The starting design is an antibody Fv that sits across the helices and loops of its target, an ankyrin domain protein. All structures and binding effects described here are computed, and none has been measured.

Target: MSRIQNNIKQGYTRDFIRAICNSDNDAVLEYLQNGVSATKEAMGTLPIIYAINHNNFGAILLLLKYGATLEKDYLEYGVKSNKEALEFLTILLK

Starting design: VH: QVQLQQSGPRLVRPSQTLSLTCAISGDSVRNINLKWSWIRQSPSRGLEWLGRTWLVSTVSNYYAVSVKSRITVNPDTSRNQFTLQLNSVTPEDTALYYCARLAWVSDPAYYFDYWGQGTLVTVSS VL: QSALTQPASVSGSPGQSITISCTGTSSEVEDLEDVSWYQQHPDKAPKVLLYDVSKRPSGVSSRFSGSKSGNTASLTISGLQAEDQADYHCSSFTESNRWVFGGGTKLTVL

Here is the predicted structure of the unmutated complex.
């Protein structure tokens, strides 16, 4: 049983968020495939906001595929982002 | 420059609702990276986190298990403030009440960086 | 009682180092992965000293340090000074998205 399956079985969401923040997108995908929620608050915020703040575009796309939404408030109300992230998200929001 | 200014009554009778307000200056209750909390302190129980509101498209709230059946925390965007309502109070709710800002400072780390001045609320007949 | 246990009081002399413990006593705080420490002088609101076990916010003296072993976190104050006399609180963030505080420790500087 992989380390990720063991973490999910024990209820640890902290490693999922660390994978997003560290751009370990193979781990992010494995967590999502094993049923970790893309939409539920984890470690005090939403997984997609962590991905935005870390310019982890791979995780943004993975989270959207697994049911997350991208809201205008994330761009408007103080979520840290840089110009590259804003341009990317602008394309996604149309 | 961030300042949290508390207001509300200092005496509340048993079975009534305790209501407090925390006005925010130098920041916005809409700031998605910030959450807004109520924490109380008593000699017998020390610091006790009560609940937190977070405005993220909609309002997202979490409450301490010990009070979650009686507590409501609401943001008020028009006045840039947030409120505490604690229903059905007893003398055990007598405490010094603080509002506090929960700041996201590094991933995934948070701490309470600004606190209001404190409001001593006595619950007594 | 509290999900985080601290000693009620500790004491030390100026120039000494002292350590305050914070131990998780429930399943919610078993790993203590996200511990912060607050200093509170009389009649003042708490002020953060450490977050994420050992990280110091800007402006906090390097005399304050933190560590963790198992389910016990520690705050160490080196070079103890009179102004360090205060109450010290640990707190942790749980996987249920809730905060808990320890019962607090009164530090007396002799």
């Amino acid at each position: 049983m992989s380390r990720i399956q063991n973490n999910i079985k024990q209820g640890y969401t902290r490693d999922f968020i660390r994978a997003i923040c560290n751009s370990d997108n193979d781990a992010v995908l494995e967590y999502l495939q094993n049923g970790v929620s893309a939409t539920k608050e984890a470690m005090g915020t939403l997984p997609i906001i962590y991905a935005i703040n870390h310019n982890n575009f791979g995780a943004i796309l993975l989270l959207l595929k697994y049911g997350a939404t991208l809201e205008k408030d994330y761009l408007e109300y103080g979520v840290k982002s840089n110009k590259e992230a804003l341009e990317f998200l602008t394309i996604l929001l149309k | 420059q961030v300042q949290l200014q508390q207001s509300g009554p200092r005496l509340v009778r048993p079975s009534q609702t305790l209501s407090l307000t925390c006005a925010i200056s130098g920041d916005s209750v809409r700031n998605i990276n910030l959450k807004w909390s109520w924490i109380r302190q008593s000699p017998s129980r020390g610091l006790e986190w009560l609940g937190r509101t977070w405005l993220v498209s909609t309002v997202s709230n979490y409450y301490a298990v010990s009070v979650k059946s009686r507590i409501t925390v609401n943001p008020d965007t028009s006045r840039n403030q947030f409120t505490l309502q604690l229903n059905s109070v007893t003398p055990e709710d007598t405490a010094l009440y603080y509002c506090a800002r929960l700041a996201w400072v590094s991933d995934p780390a948070y701490y309470f960086d600004y606190w209001g001045q404190g409001t001593l609320v006595t619950v007594s007949s | 009682q509290s999900a985080l246990t601290q000693p009620a009081s500790v004491s030390g002399s100026p120039g000494q180092s002292i350590t305050i413990s914070c131990t998780g006593t429930s399943s919610e705080v078993e790993d203590l992965e996200d511990v912060s420490w607050y200093q509170q002088h009389p009649d003042k609101a708490p002020k953060v000293l450490l977050y994420d076990v050992s990280k110091r916010p800007s402006g906090v003296s390097s005399r304050f340090s933190g560590s963790k072993s198992g389910n016990t976190a520690s705050l160490t104050i080196s070079g103890l000074q009179a102004e360090d006399q205060a109450d010290y609180h640990c707190s942790s963030f749980t996987e249920s998205n809730r905060w808990v505080f320890g019962g607090g420790t009164k530090l007396t500087v002799l």

Binder residues carry H: or L: for the heavy or light chain, each numbered sequentially, while target residues have no prefix. H:I32 nestles against I49, D73, Y74, Y77 and G78, and the heavy chain's third binding loop, CDR-H3, covers Y50, N53 and H54. Both chains meet the target loop running from E41 to L46, and L:E33 pairs with R18. Each variant is built on and compared with the reference, the best design so far.

What does H:S60G + L:D34E + L:F93A + L:E95R do?

Prediction: This variant is expected to be a weaker binder. Glycine cannot keep the H:S60 hydrogen bond to E41, alanine gives up the L:F93 packing against M43 and G44, and L:R95 reaches Q10 but brings a positive charge close to R14. Any of these could contribute.

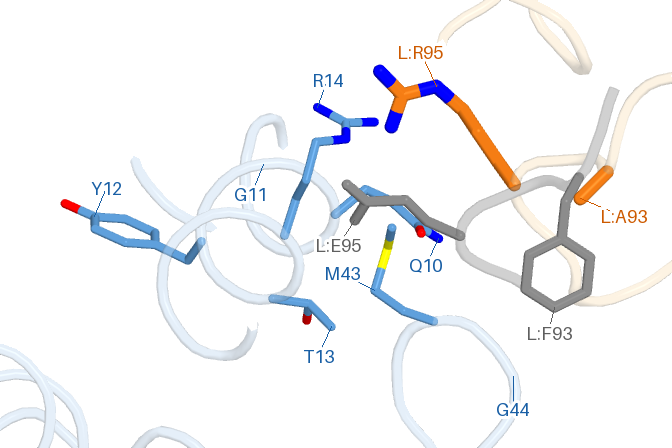
L:E95R and L:F93A near R14, M43 and G44, with old side chains in gray, new ones in orange and target residues in blue. The close-ups each come from a single predicted structure, whose polar contacts are dashed; a bond that most other predictions lack is treated as absent in the text.

How does H:R52T fare?

Prediction: A weaker binder is expected. H:R52 forms a salt bridge with E41, which short, neutral threonine cannot do. H:K35 pairs with E41 instead, apparently without making up the loss.

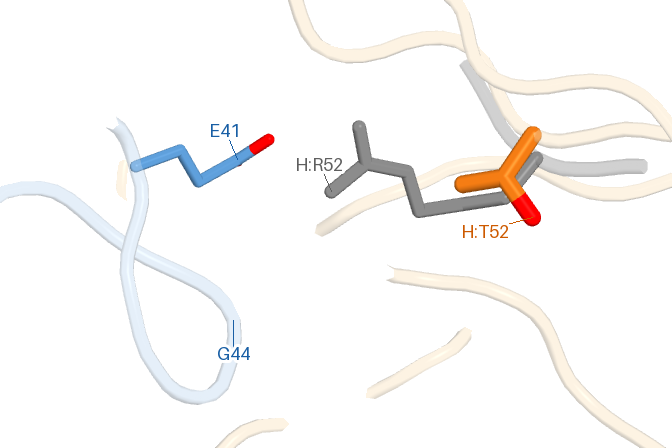
H:R52T beside E41 and G44.

What follows from H:W54Y + H:D107G?

Prediction: The variant is expected to be a stronger binder and becomes the reference. Tyrosine trades the broad tryptophan contact with E41, T45, L46 and I49 for packing and a hydrogen bond at T45. Glycine sheds the aspartate's contacts with C21 and Y50 and bonds to the target's H54 through its backbone. This variant cannot divide the credit between them.

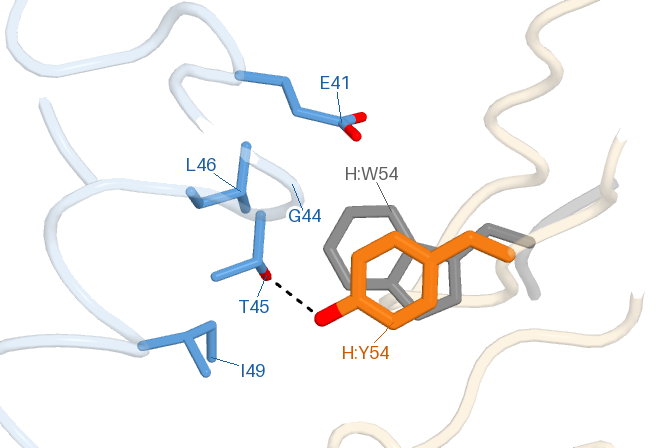
H:W54Y with E41, T45, L46 and I49.

What about H:Y54T + H:S57R + H:W104S + H:Y110F?

Prediction: This is expected to be a much weaker binder. The small replacements for H:Y54 and H:W104 let go of T45, N53 and H54, and H:R57 only grazes E71, where serine packed. Phenylalanine rests on M43 and Y50 but lacks the hydroxyl that bonded to Y50. The losses probably add up.

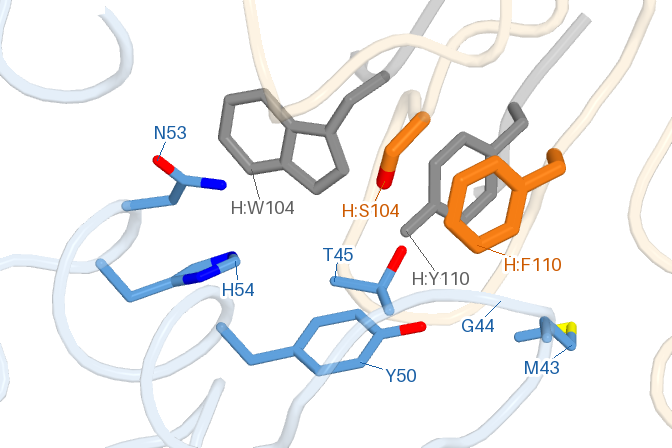
H:Y110F and H:W104S around M43, Y50, N53 and H54.

How does H:S106Q + H:G107W + H:Y110A + L:N97Y compare?

Prediction: It is expected to bind more weakly. H:W107 spreads over R14, I17, R18, C21, M43 and Y50, but the backbone bond to H54 disappears, as do the bonds from H:Y110 to Y50 and H:Y54 to T45. L:Y97 bonds to T13 in place of the M43 and G44 backbone, and H:Q106 stays peripheral. Extra packing seems not to repay the lost hydrogen bonds.

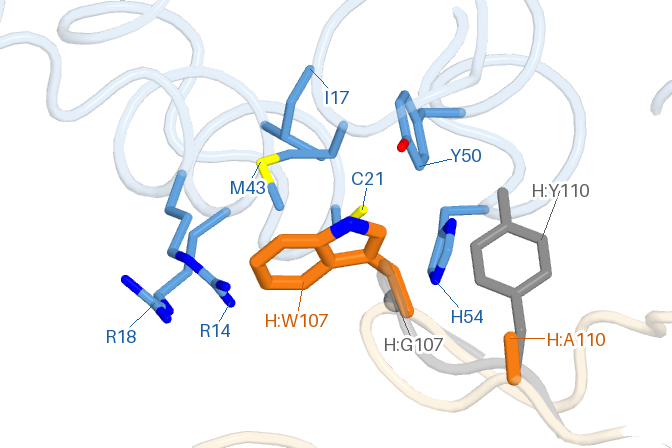
H:G107W and H:Y110A with I17, R18, C21, Y50 and H54.

What happens with L:N97S?

Prediction: The swap is expected to give a weaker binder. In this reference, asparagine hydrogen-bonds to the backbone of M43 and G44. Serine makes no lasting contact, probably because it is too short.

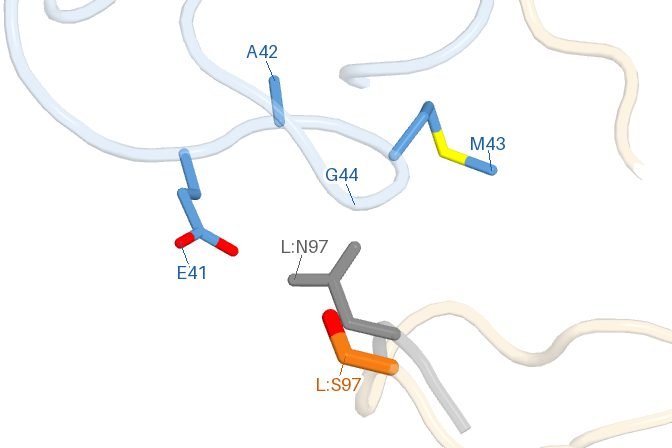
L:N97S beside the loop from E41 to G44.

And with H:Y110W?

Prediction: A stronger binder is expected, and the swap is carried forward. Tryptophan keeps a hydrogen bond to Y50 and adds packing against T45. Its larger ring system plausibly fills the space better while still offering a hydrogen-bond donor, outweighing lost contacts with T13 and I17 elsewhere.

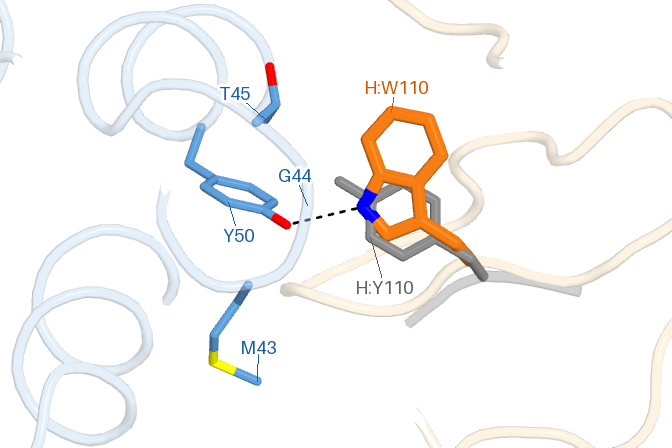
H:Y110W among M43, G44, T45 and Y50.

What is the effect of L:N97L?

Prediction: Binding is expected to stay about the same, so the reference stands. With H:W110 present, L:N97 only brushes the loop from E41 to G44 and no longer bonds to its backbone. Leucine therefore seems to have little to lose, and it settles against E41.

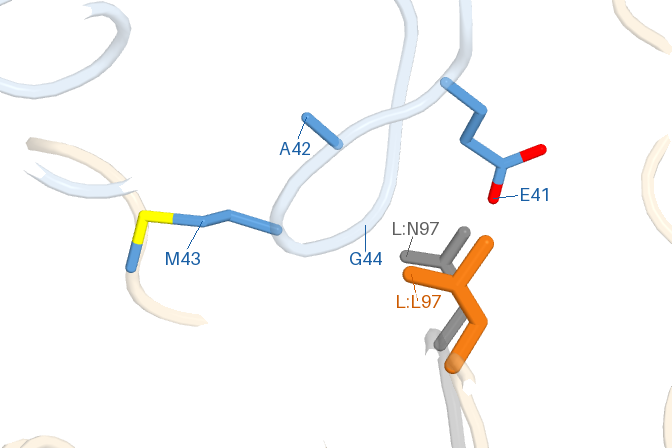
L:N97L facing E41, A42, M43 and G44.

Where does H:Y54W + H:W104R + H:G107D + L:F93L lead?

Prediction: The result is expected to be a far weaker binder. Restoring H:W54 and H:D107 brings back the broad tryptophan packing but removes the hydrogen bonds to T45 and H54. H:R104 lies on Y50 instead of N53 and H54, and L:L93 holds only M43, losing G44 and R14. The loosened grip around H54 is one likely cause.

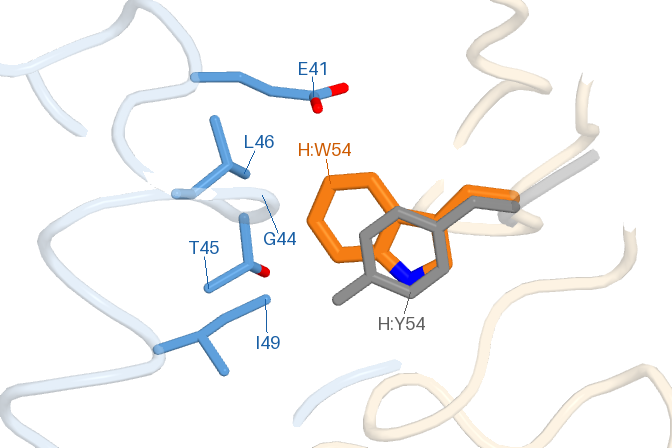
H:Y54W near E41, T45, L46 and I49.

What comes of H:K35L + H:S106E + L:F93L + L:N97L?

Prediction: Together these swaps are expected to make a stronger binder, which becomes the reference. L:L97 rests against E41 and A42, L:L93 leaves G44 but keeps M43 and the backbone bond to R14, and L:D31 gains a salt bridge with R18. H:L35 gives up a hydrogen bond to G44, while H:E106 skims H54 as serine did. These mixed changes do not single out a cause.

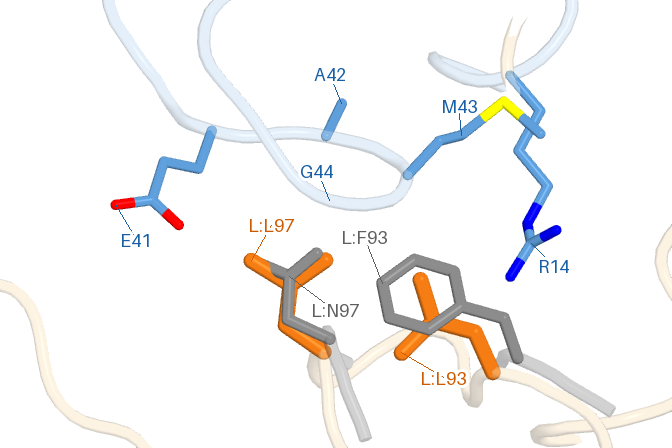
L:F93L and L:N97L with R14, E41, A42 and M43.

How does H:G107D fare alone?

Prediction: It is expected to be a weaker binder. The backbone bond to H54 is lost, and aspartate only grazes N22 and H54. The bridge from L:D31 to R18 also goes. Glycine's small size and flexibility may be what lets this backbone approach H54.

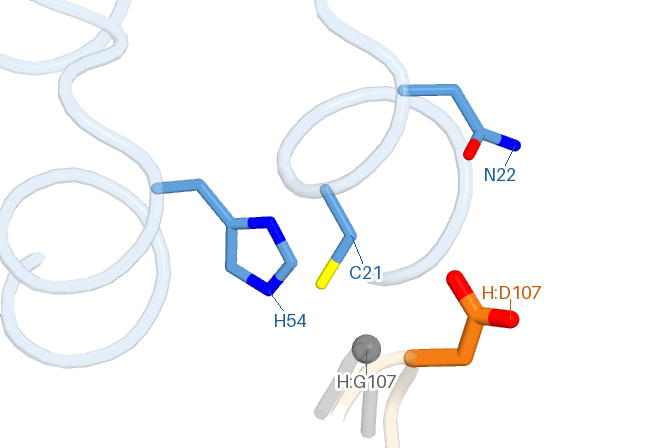
H:G107D next to C21, N22 and H54.

What does L:D31W change?

Prediction: An about equally strong binder is expected, and the reference is kept. Tryptophan forfeits the salt bridge to R18 and scarcely meets R14, suggesting that this bridge contributes little.

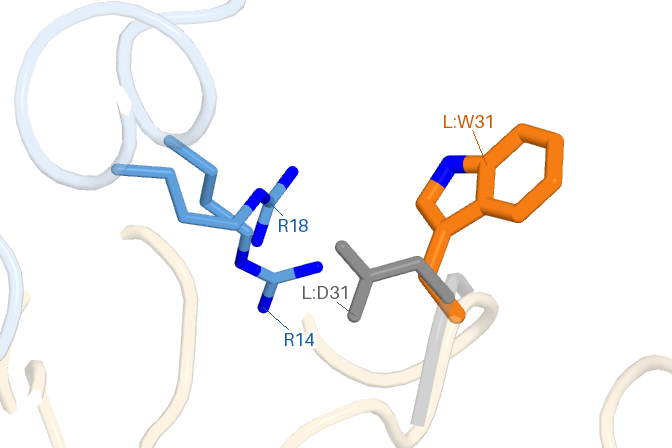
L:D31W near R14 and R18.

What about L:D34E?

Prediction: Expected binding is essentially unchanged, and the swap is not adopted. Where aspartate hardly reached R14, the longer glutamate pairs with R14 and R18 and touches M43. L:D31 loses its own bridge to R18, so the acids may largely substitute for each other.

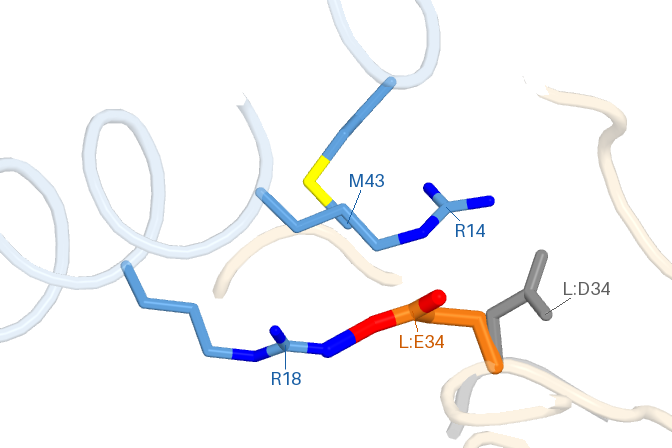
L:D34E with R14, R18 and M43.

How does H:S28Y + H:I32L + H:N33G + H:R52L turn out?

Prediction: A much weaker binder is expected. No reliable bound arrangement emerges, so the new contacts are unknown. In the reference, H:S28 is marginal, but H:I32 fits against I49, Y74, Y77 and G78, H:N33 bonds to N53 and G78, and H:R52 pairs with E41. Altering them together may remove several anchors at once.

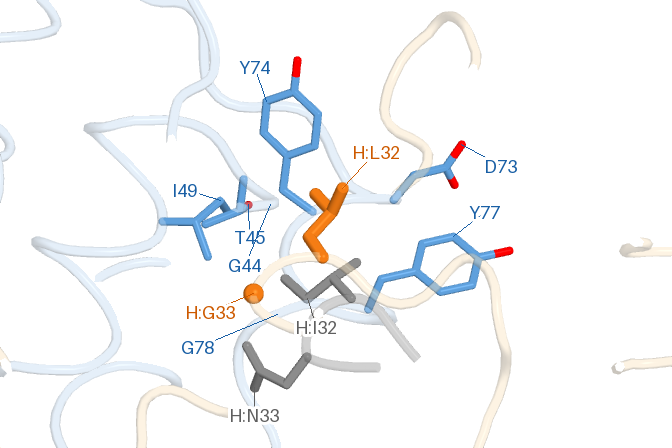
H:I32L and H:N33G with I49, Y74, Y77 and G78.

What results from H:S57H + L:E33T + L:L93K + L:E95I?

Prediction: This variant is expected to bind about as well as the reference, which stays. H:H57 keeps E71 and adds a hydrogen bond to D73, L:T33 shifts its packing from R18 to R14 while bonding to R18, and L:K93 bonds to M43 instead of R14. Isoleucine loses the L:E95 salt bridge to R14, which L:D31 takes over. Gains and losses may cancel.

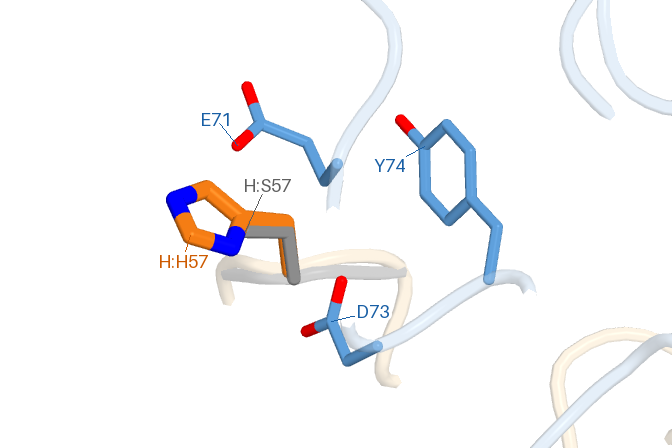
H:S57H beside E71, D73 and Y74.

The best design overall carries H:K35L + H:W54Y + H:S106E + H:D107G + H:Y110W + L:F93L + L:N97L. It is expected to be a far stronger binder than the starting design, and its interface is modelled with confidence.

Final design: VH: QVQLQQSGPRLVRPSQTLSLTCAISGDSVRNINLLWSWIRQSPSRGLEWLGRTYLVSTVSNYYAVSVKSRITVNPDTSRNQFTLQLNSVTPEDTALYYCARLAWVEGPAWYFDYWGQGTLVTVSS VL: QSALTQPASVSGSPGQSITISCTGTSSEVEDLEDVSWYQQHPDKAPKVLLYDVSKRPSGVSSRFSGSKSGNTASLTISGLQAEDQADYHCSSLTESLRWVFGGGTKLTVL

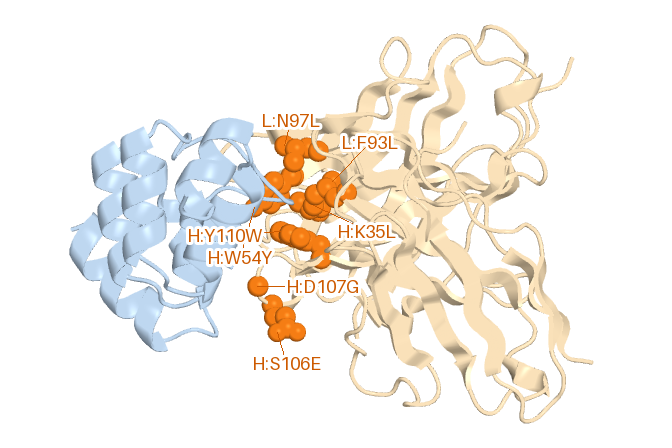
The final complex, with the target in pale blue, the binder in pale orange and side chains that differ from the start as orange spheres.

Against this target, the predictions favor a binder that holds both the loop from E41 to L46 and the helical patch around Y50 and H54. Single swaps give the clearest support: a long, positive H:R52 for E41, a large aromatic H:W110 that packs against T45 and hydrogen-bonds to Y50, and a minimal H:G107 whose backbone reaches H54. Combined swaps suggest keeping H:Y54 for its bond to T45, bulky H:W104 over N53 and H54, and hydrophobic H:I32 with polar H:N33 near Y77 and G78. In the light chain, L:L93 and L:L97 provide nonpolar contact with the target loop.

The predictions disfavor shrinking the side chains that reach these patches or putting aspartate in place of H:G107. Rearranging salt bridges around R14 and R18 makes little difference to expected binding, so added contacts alone do not signal a better design.